Substitutions in a minibinder against a HIT family protein

Target, a HIT family protein from Nocardia tengchongensis: MIYADDLVVVTHRPLSEGVPMPGYLFVETIRHAATLADLSDAEGAAIGWAVRRAAYALRTELSPEYVFSAITGRSVAHFHQHVFVRPAGTPETVDWFASWSNGQHIDESVLAVMCERLATHFTQNHVTP

Starting minibinder: MRRYEDMTAEEYYEETRRYLLERYGGYIARYEARGNARMVRLARRTFRARLDDLDYEFGLRRQ

In silico complex, binder last:
């Protein structure tokens, strides 16, 4: 886990669910909601805040070419927003949605350290650029 | 691949509950193994909040 409060939770994708690479985050609501349109205004604002903080954290810690985000929801019936990196040096032929498949593989101990570093970006007051 | 609209309410509840148990059980176990008591408390609190909301939303208890 990276961050949680009364409205949102931020986690890293389990390494077992795909390519075991760093920089694939989920942003979810605490309340069970099926889709983006089902969120309250407060939940929508909290998601926007968490997604921005997640993207900032990923850019800062991983120096990717891009940080992408998407809401798909076809396979899982609860709201979650993907926030993931396109690693530096990813071949241009790799589709943007497949960016996560080209990261350097890590193990659970390396992931745990990285998640601790990512977490610092949710509790700091950031001065916007 | 199971789509949201393809599930009964009971199937949806059971799938979501299983997802929460697996994900948060893993977090708690890993944080306990590392001696990170703060993150154990956060993971347990988050799990309880999400599970309590799920039970409230689906009203699955019989009176």
């Amino acid at each position: 886990m990276i961050y949680a409060d009364d409205l949102v939770v931020v986690t890293h994708r389990p390494l077992s669910e795909g390519v075991p690479m760093p920089g694939y985050l989920f942003v979810e609501t605490i309340r069970h909601a099926a889709t983006l349109a089902d969120l309250s205004d407060a939940e929508g604002a909290a998601i926007g805040w968490a997604v921005r903080r997640a993207a900032y954290a990923l850019r800062t810690e991983l120096s990717p070419e891009y940080v992408f985000s998407a809401i798909t929801g076809r396979s899982v019936a609860h709201f979650h927003q993907h926030v993931f990196v396109r690693p530096a040096g990813t071949p241009e032929t790799v589709d943007w949605f497949a960016s996560w498949s080209n990261g350097q593989h890590i193990d659970e101990s390396v992931l745990a350290v990285m998640c601790e570093r990512l977490a610092t970006h949710f509790t700091q007051n950031h001065v916007t650029p | 691949m199971r789509r949201y609209e393809d599930m009964t309410a009971e199937e949806y509840y059971e799938e979501t509950r299983r997802y929460l148990l697996e994900r948060y059980g893993g977090y708690i176990a890993r944080y306990e193994a590392r001696g990170n008591a703060r993150m154990v408390r956060l993971a347990r609190r988050t799990f309880r909040a999400r599970l309590d909301d799920l039970d409230y939303e689906f009203g699955l208890r019989r009176q």

All structures and effects on binding described here are computed predictions, not measurements.

1. Q: The starting sequence is our first working design. What happens with R3K in helix 1 and R50K in helix 3?

A: No real change in binding is expected, so the working design stays. K3 loses a potentially repulsive approach to target R74. K50 preserves the arginine's salt bridge to target E28 and packing on I30, and adds hydrogen bonds involving target T29 and H32. Lysine seems an adequate stand-in here.

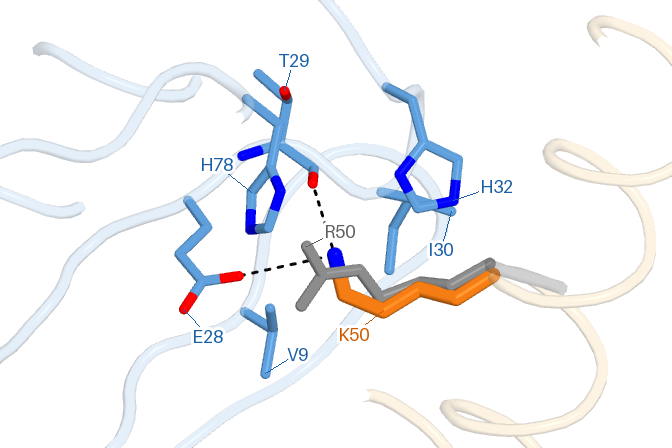
Binder R50K near target E28, T29, I30 and H32, with the old side chain gray, the new one orange and target residues blue. Throughout, dashed lines are the polar contacts of just the one model drawn; the text goes by what most predictions agree on, which may be fewer bonds.

2. Q: What about T16S and R30L, both in helix 2?

A: Predicted binding holds level, and neither is kept. T16 only grazes target H32, as R30 does target E108. Their replacements make no lasting contact, but there is probably little to lose.

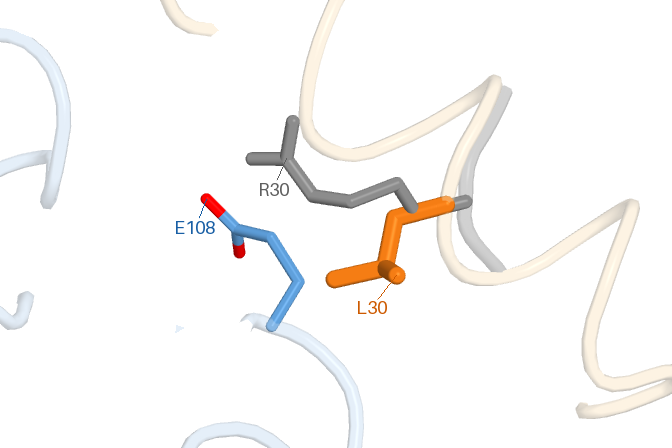
Binder R30L beside target E108.

3. Q: How does R50K fare with F58G, also in helix 3?

A: The pair is expected to hurt and is dropped. The variant has no reliable placement on the target. Since R50K is tolerated in variant 1, suspicion falls on glycine, which removes the ring lying against target H32 and tends to destabilize helices.

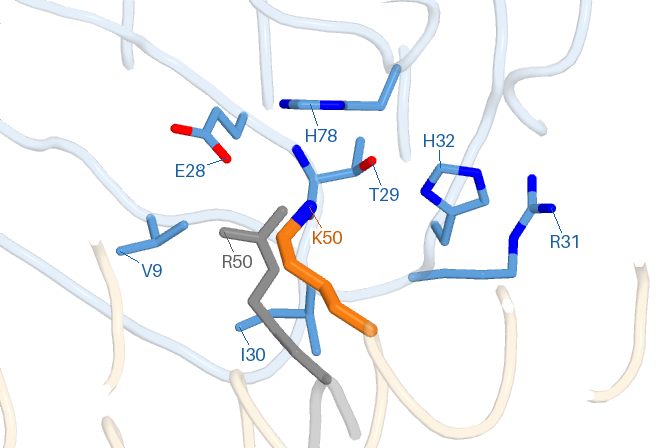
Binder R50K with target E28, I30 and H32.

4. Q: And if R50K accompanies Y27E in helix 2?

A: This too is expected to hurt and is discarded. Y27 rests on target M1 and T11, so glutamate may cost useful nonpolar surface in this setting. The variant's binding geometry is too uncertain to confirm that.

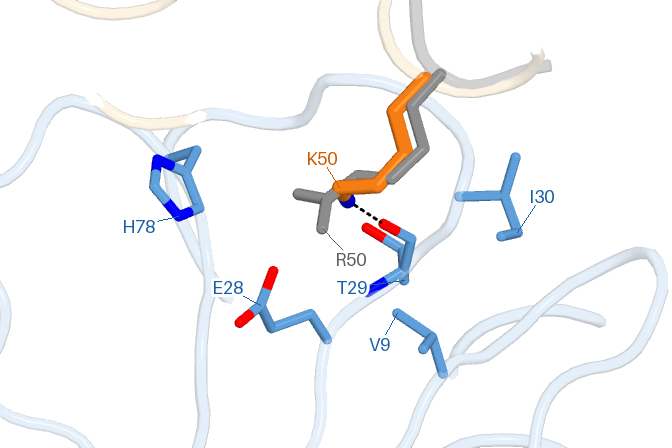
Binder R50K among target V9, E28 and I30.

5. Q: What follows from Y12F in helix 2 with R50A?

A: They are expected to hurt badly, and the working design stands. No dependable complex emerges. Phenylalanine lacks the hydroxyl that lets Y12 hydrogen-bond to target H32 and the A77 backbone, while alanine cannot match R50's reach to target E28 and I30. Either loss could matter.

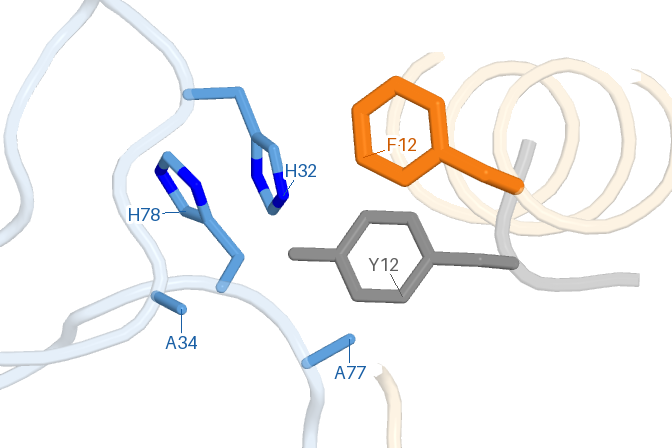
Binder Y12F near target H32 and A77.

6. Q: What do Y24H in helix 2 and T46D in helix 3 do?

A: The combination is expected to hurt severely and is set aside, with its position on the target unresolved. Y24 normally packs against target M1, and T46 against target M1, A4 and V9. A more polar ring and a negative charge plausibly suit this hydrophobic patch poorly.

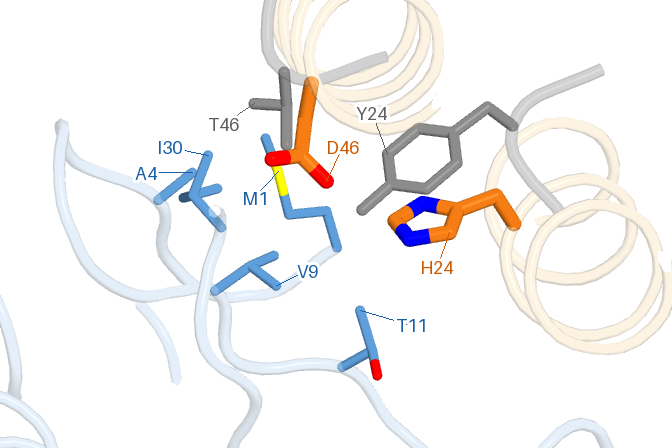
Binder T46D and Y24H around target M1, A4 and V9.

7. Q: What is the effect of Y12D with R34A, both in helix 2?

A: They are expected to help, and this variant becomes the working design. D12 still hydrogen-bonds to target H32, though the tyrosine's packing and its bond to the target A77 backbone disappear. A34 gives up a faint touch on target A112. A short polar group apparently suffices at position 12, but these contacts do not explain the gain.

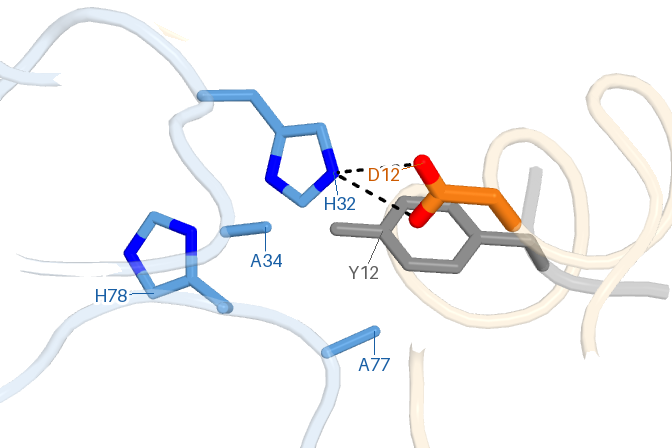
Binder Y12D beside target H32 and A77.

8. Q: Starting from there, what about D12Q with E57R in helix 3?

A: The expected effect is neutral, so D12 and E57 remain. Q12 trades the hydrogen bond to target H32 for packing on A77. Where E57 skims target H32, R57 lies against target R31, bringing positive charges together. Binder R50 adds packing on target V9 and E28, so gains and losses may cancel.

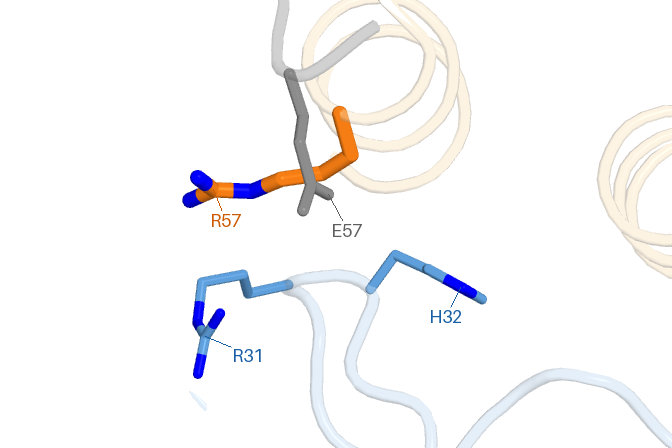
Binder E57R near target R31 and H32.

9. Q: How do Y27M and, in helix 3, A43Y fare?

A: They are expected to hurt greatly and are not retained. Methionine removes the ring resting on target M1 and T11, while tyrosine adds bulk where A43 just reaches target M1. Crowding is possible, but no trustworthy arrangement is available to show it.

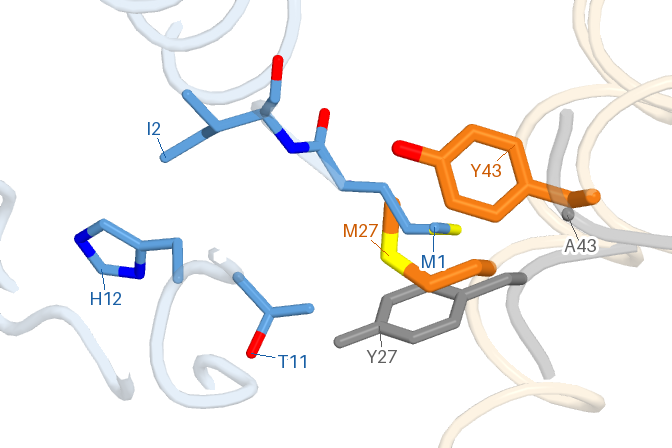
Binder Y27M and A43Y, overlaid on the working design's pose, near target M1 and T11.

10. Q: What if Y27E is paired with Y31N, one helical turn along?

A: Binding is expected to stay much the same, and the tyrosines are kept. N31 loses Y31's hydrogen bond to the target M1 backbone, but E27 makes one and packs on M1, while losing T11. Binder R23 gains hydrogen bonds to target T11 and the H12 backbone, and binder M7 meets target A77. Compared with variant 4, this suggests that glutamate's effect depends on the surrounding sequence.

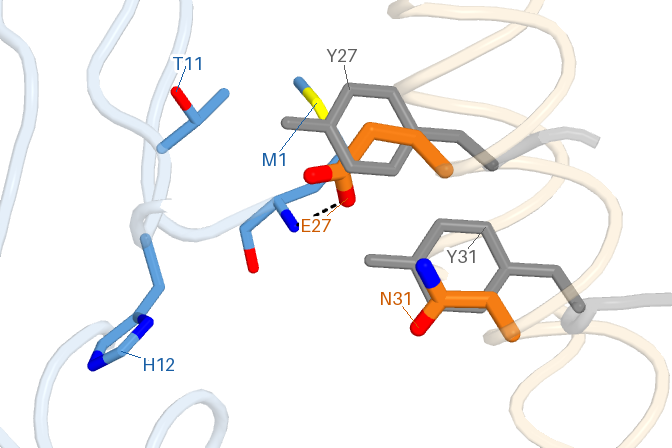
Binder Y27E and Y31N with target M1, T11 and H12.

11. Q: What comes of R2L in helix 1 and N36H in a loop?

A: They are expected to hurt considerably and are abandoned. R2 brushes target R74 and S75, and L2 only S75. N36 brushes target E116, whereas H36 packs on A112. Binder Y27 and Y31 even gain contacts, so the interface changes leave this result unexplained.

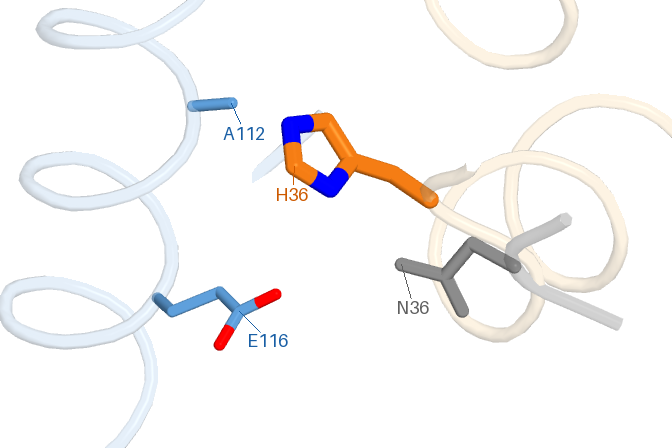
Binder N36H near target A112 and E116.

12. Q: How about E15R in helix 2 and R45F in helix 3?

A: The pair is expected to hurt and goes no further. Unlike E15, R15 engages the target, hydrogen-bonding to the S75 backbone. Position 45 swaps a glancing contact with target A4 for others with target D5 and D6, acidic neighbors that probably offer phenylalanine little. Although binder R23 gains bonds to target T11 and H12, binder Y19 loses its hydrogen bond to target E28, a possible cause.

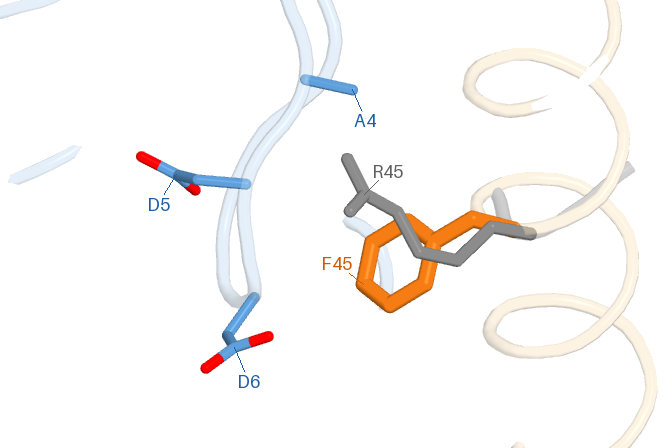
Binder R45F alongside target A4, D5 and D6.

13. Q: What happens with E15Q and Y31F?

A: They are expected to make little difference and are not adopted. Q15 lightly touches target S75, V76 and A77. F31 replaces the hydrogen bond to target M1 with packing, and binder R3 and A43 settle against target R74 and M1, respectively. The hydroxyl at position 31 appears dispensable.

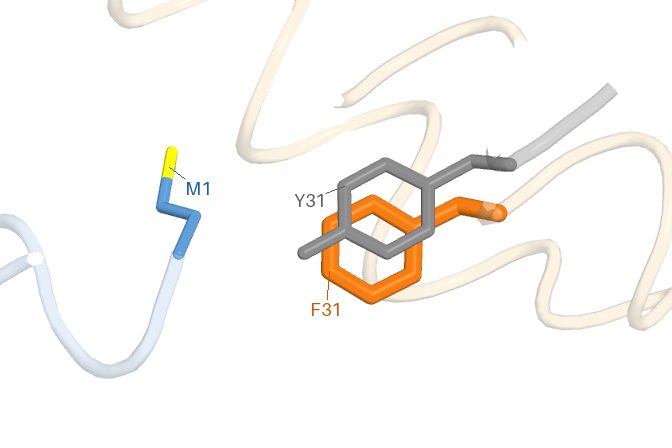
Binder Y31F next to target M1.

14. Q: What do Y27F and E57Q do together?

A: They are expected to help, and both enter the working design. F27 maintains the packing on target M1 and T11. Q57 turns a slight contact with target H32 into a hydrogen bond to its backbone, a natural partner for an amide. Binder Y19 gains packing on target E28, and binder R23 bonds to target T11 and H12. Neither substitution can be credited alone.

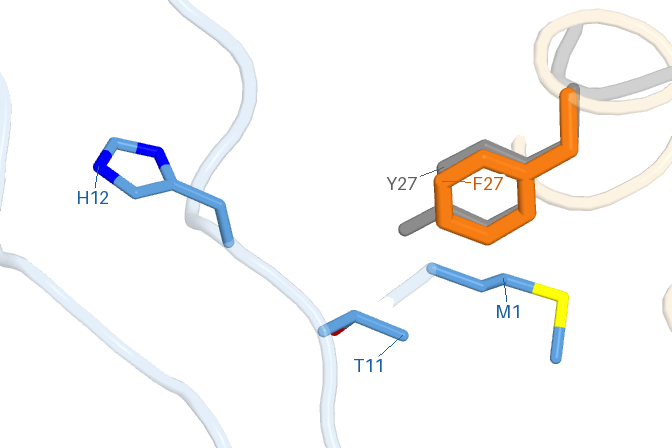
Binder Y27F with target M1, T11 and H12.

15. Q: On this background, what about E5D in helix 1 and D53Q in helix 3?

A: No appreciable change is expected, so neither carries forward. The shorter binder D5 loses E5's salt bridge to target R74. Q53 still packs on target R31 but gives up the hydrogen bond to the H32 backbone. New packing of binder Q57 on target H32 may compensate.

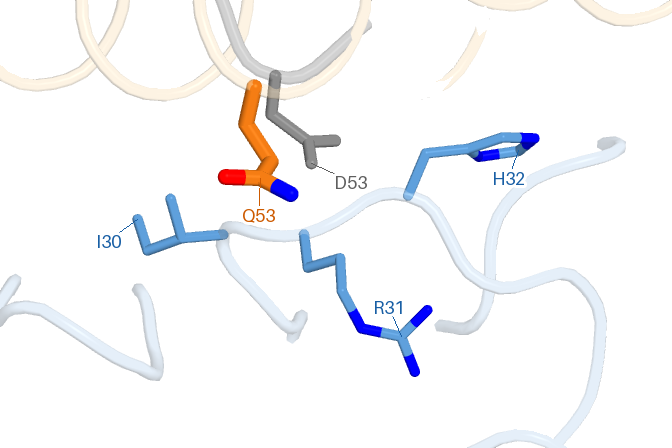
Binder D53Q near target R31 and H32.

16. Q: What results from Y31L with L54T in helix 3?

A: They are expected to hurt substantially, and the working design is unchanged. L31 packs on target M1 without the hydrogen bond, while the smaller T54 largely loses leucine's hold on target H32. Binder M39 and A43 gain packing, but binder Y24 leaves target M1 and R23 loses its bonds to target T11 and H12. Since variants 10 and 13 tolerate losing Y31's bond, L54T is a reasonable, unproven suspect.

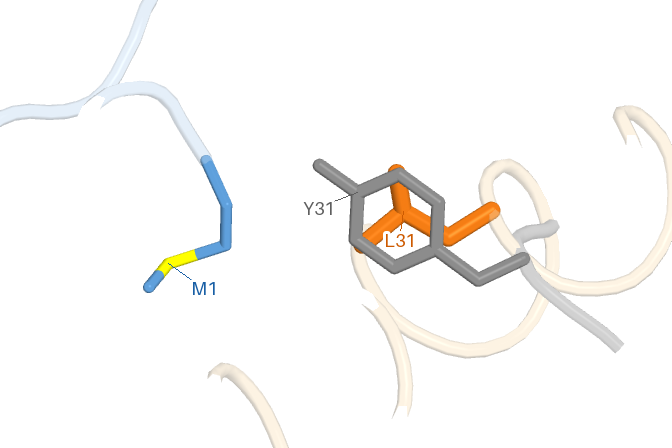
Binder Y31L against target M1.

17. Q: What about M1S at the binder's N-terminus, with L42F, F47L and R50M in helix 3?

A: The set is expected to help and becomes the working design. F42 extends leucine's packing on target M1 and A4 to I2 and Y3. M50 gives up the salt bridge to target E28 and packs on V9, I30 and H78. S1 loses contact with target S75, and position 47 has no steady contact either way. Binder T16 now hydrogen-bonds to target H32, Y24 reaches target V9, and R23 exchanges its hydrogen bonds for a salt bridge to target E17, while Y4 leaves target A77. Broader hydrophobic coverage may explain the gain, though no substitution is isolated.

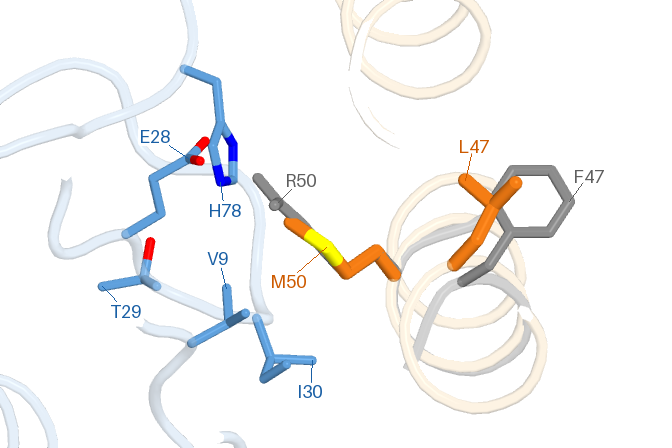
Binder R50M and F47L near target V9, E28, I30 and H78.

18. Q: How do Y4A in helix 1, Y19F and Y31L in helix 2, and F58K in helix 3 fare?

A: They are expected to hurt heavily and are all discarded. The variant finds no convincing placement. It removes the rings packed on target R74 (Y4) and H32 (F58), along with the hydroxyls bonded to target E28 (Y19) and the M1 backbone (Y31). The blame cannot be apportioned.

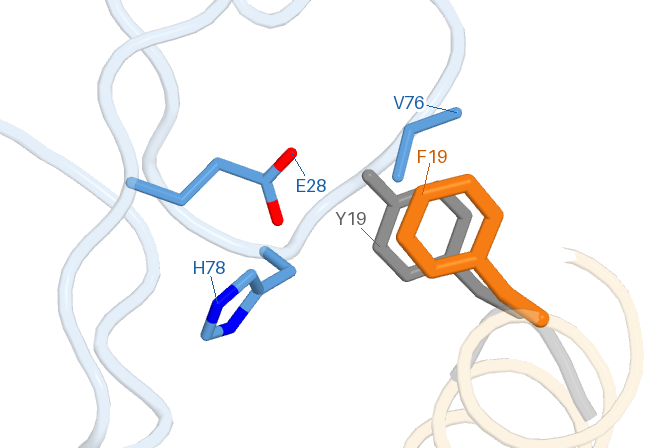
Binder Y19F with target E28, V76 and H78.

The best design is variant 17, carrying M1S, Y12D, Y27F, R34A, L42F, F47L, R50M and E57Q. It is predicted to bind far better than the start, with a confidently modelled interface.

Its sequence: SRRYEDMTAEEDYEETRRYLLERYGGFIARYEAAGNARMVRFARRTLRAMLDDLDYQFGLRRQ

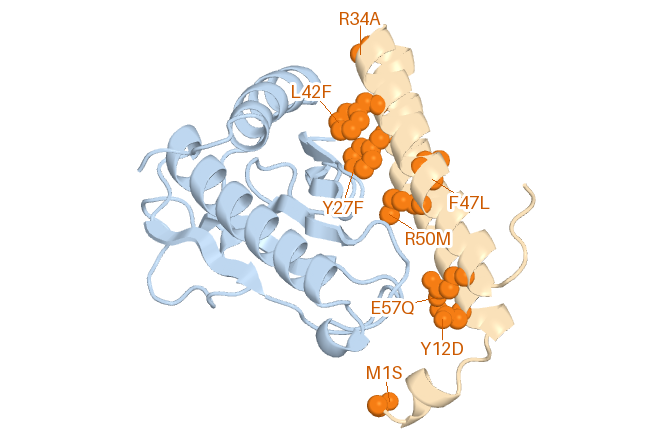
The whole final complex, with the target pale blue, the binder pale orange and side chains that differ from the start as orange spheres.

The predictions favor broad, mostly nonpolar coverage of target M1 through A4, V9 and T11, supplied by binder Y24, F27, Y31, M39, F42 and T46. Position 50 suits a long side chain reaching target I30, and it need not be charged. Around target H32, they favor polar groups at binder positions 12, 16 and 57, with large hydrophobic residues at 54 and 58. Binder Y19 and Y24 offer hydroxyls to target E28, and binder R23 pairs with target E17.

Because substitutions come in groups, the cautions are tentative. The predictions argue against charge at binder position 46, a more polar ring at 24, bulk at 43, leucine at 31, stripping position 50 to alanine, and small or charged replacements for the hydrophobic residues covering target H32.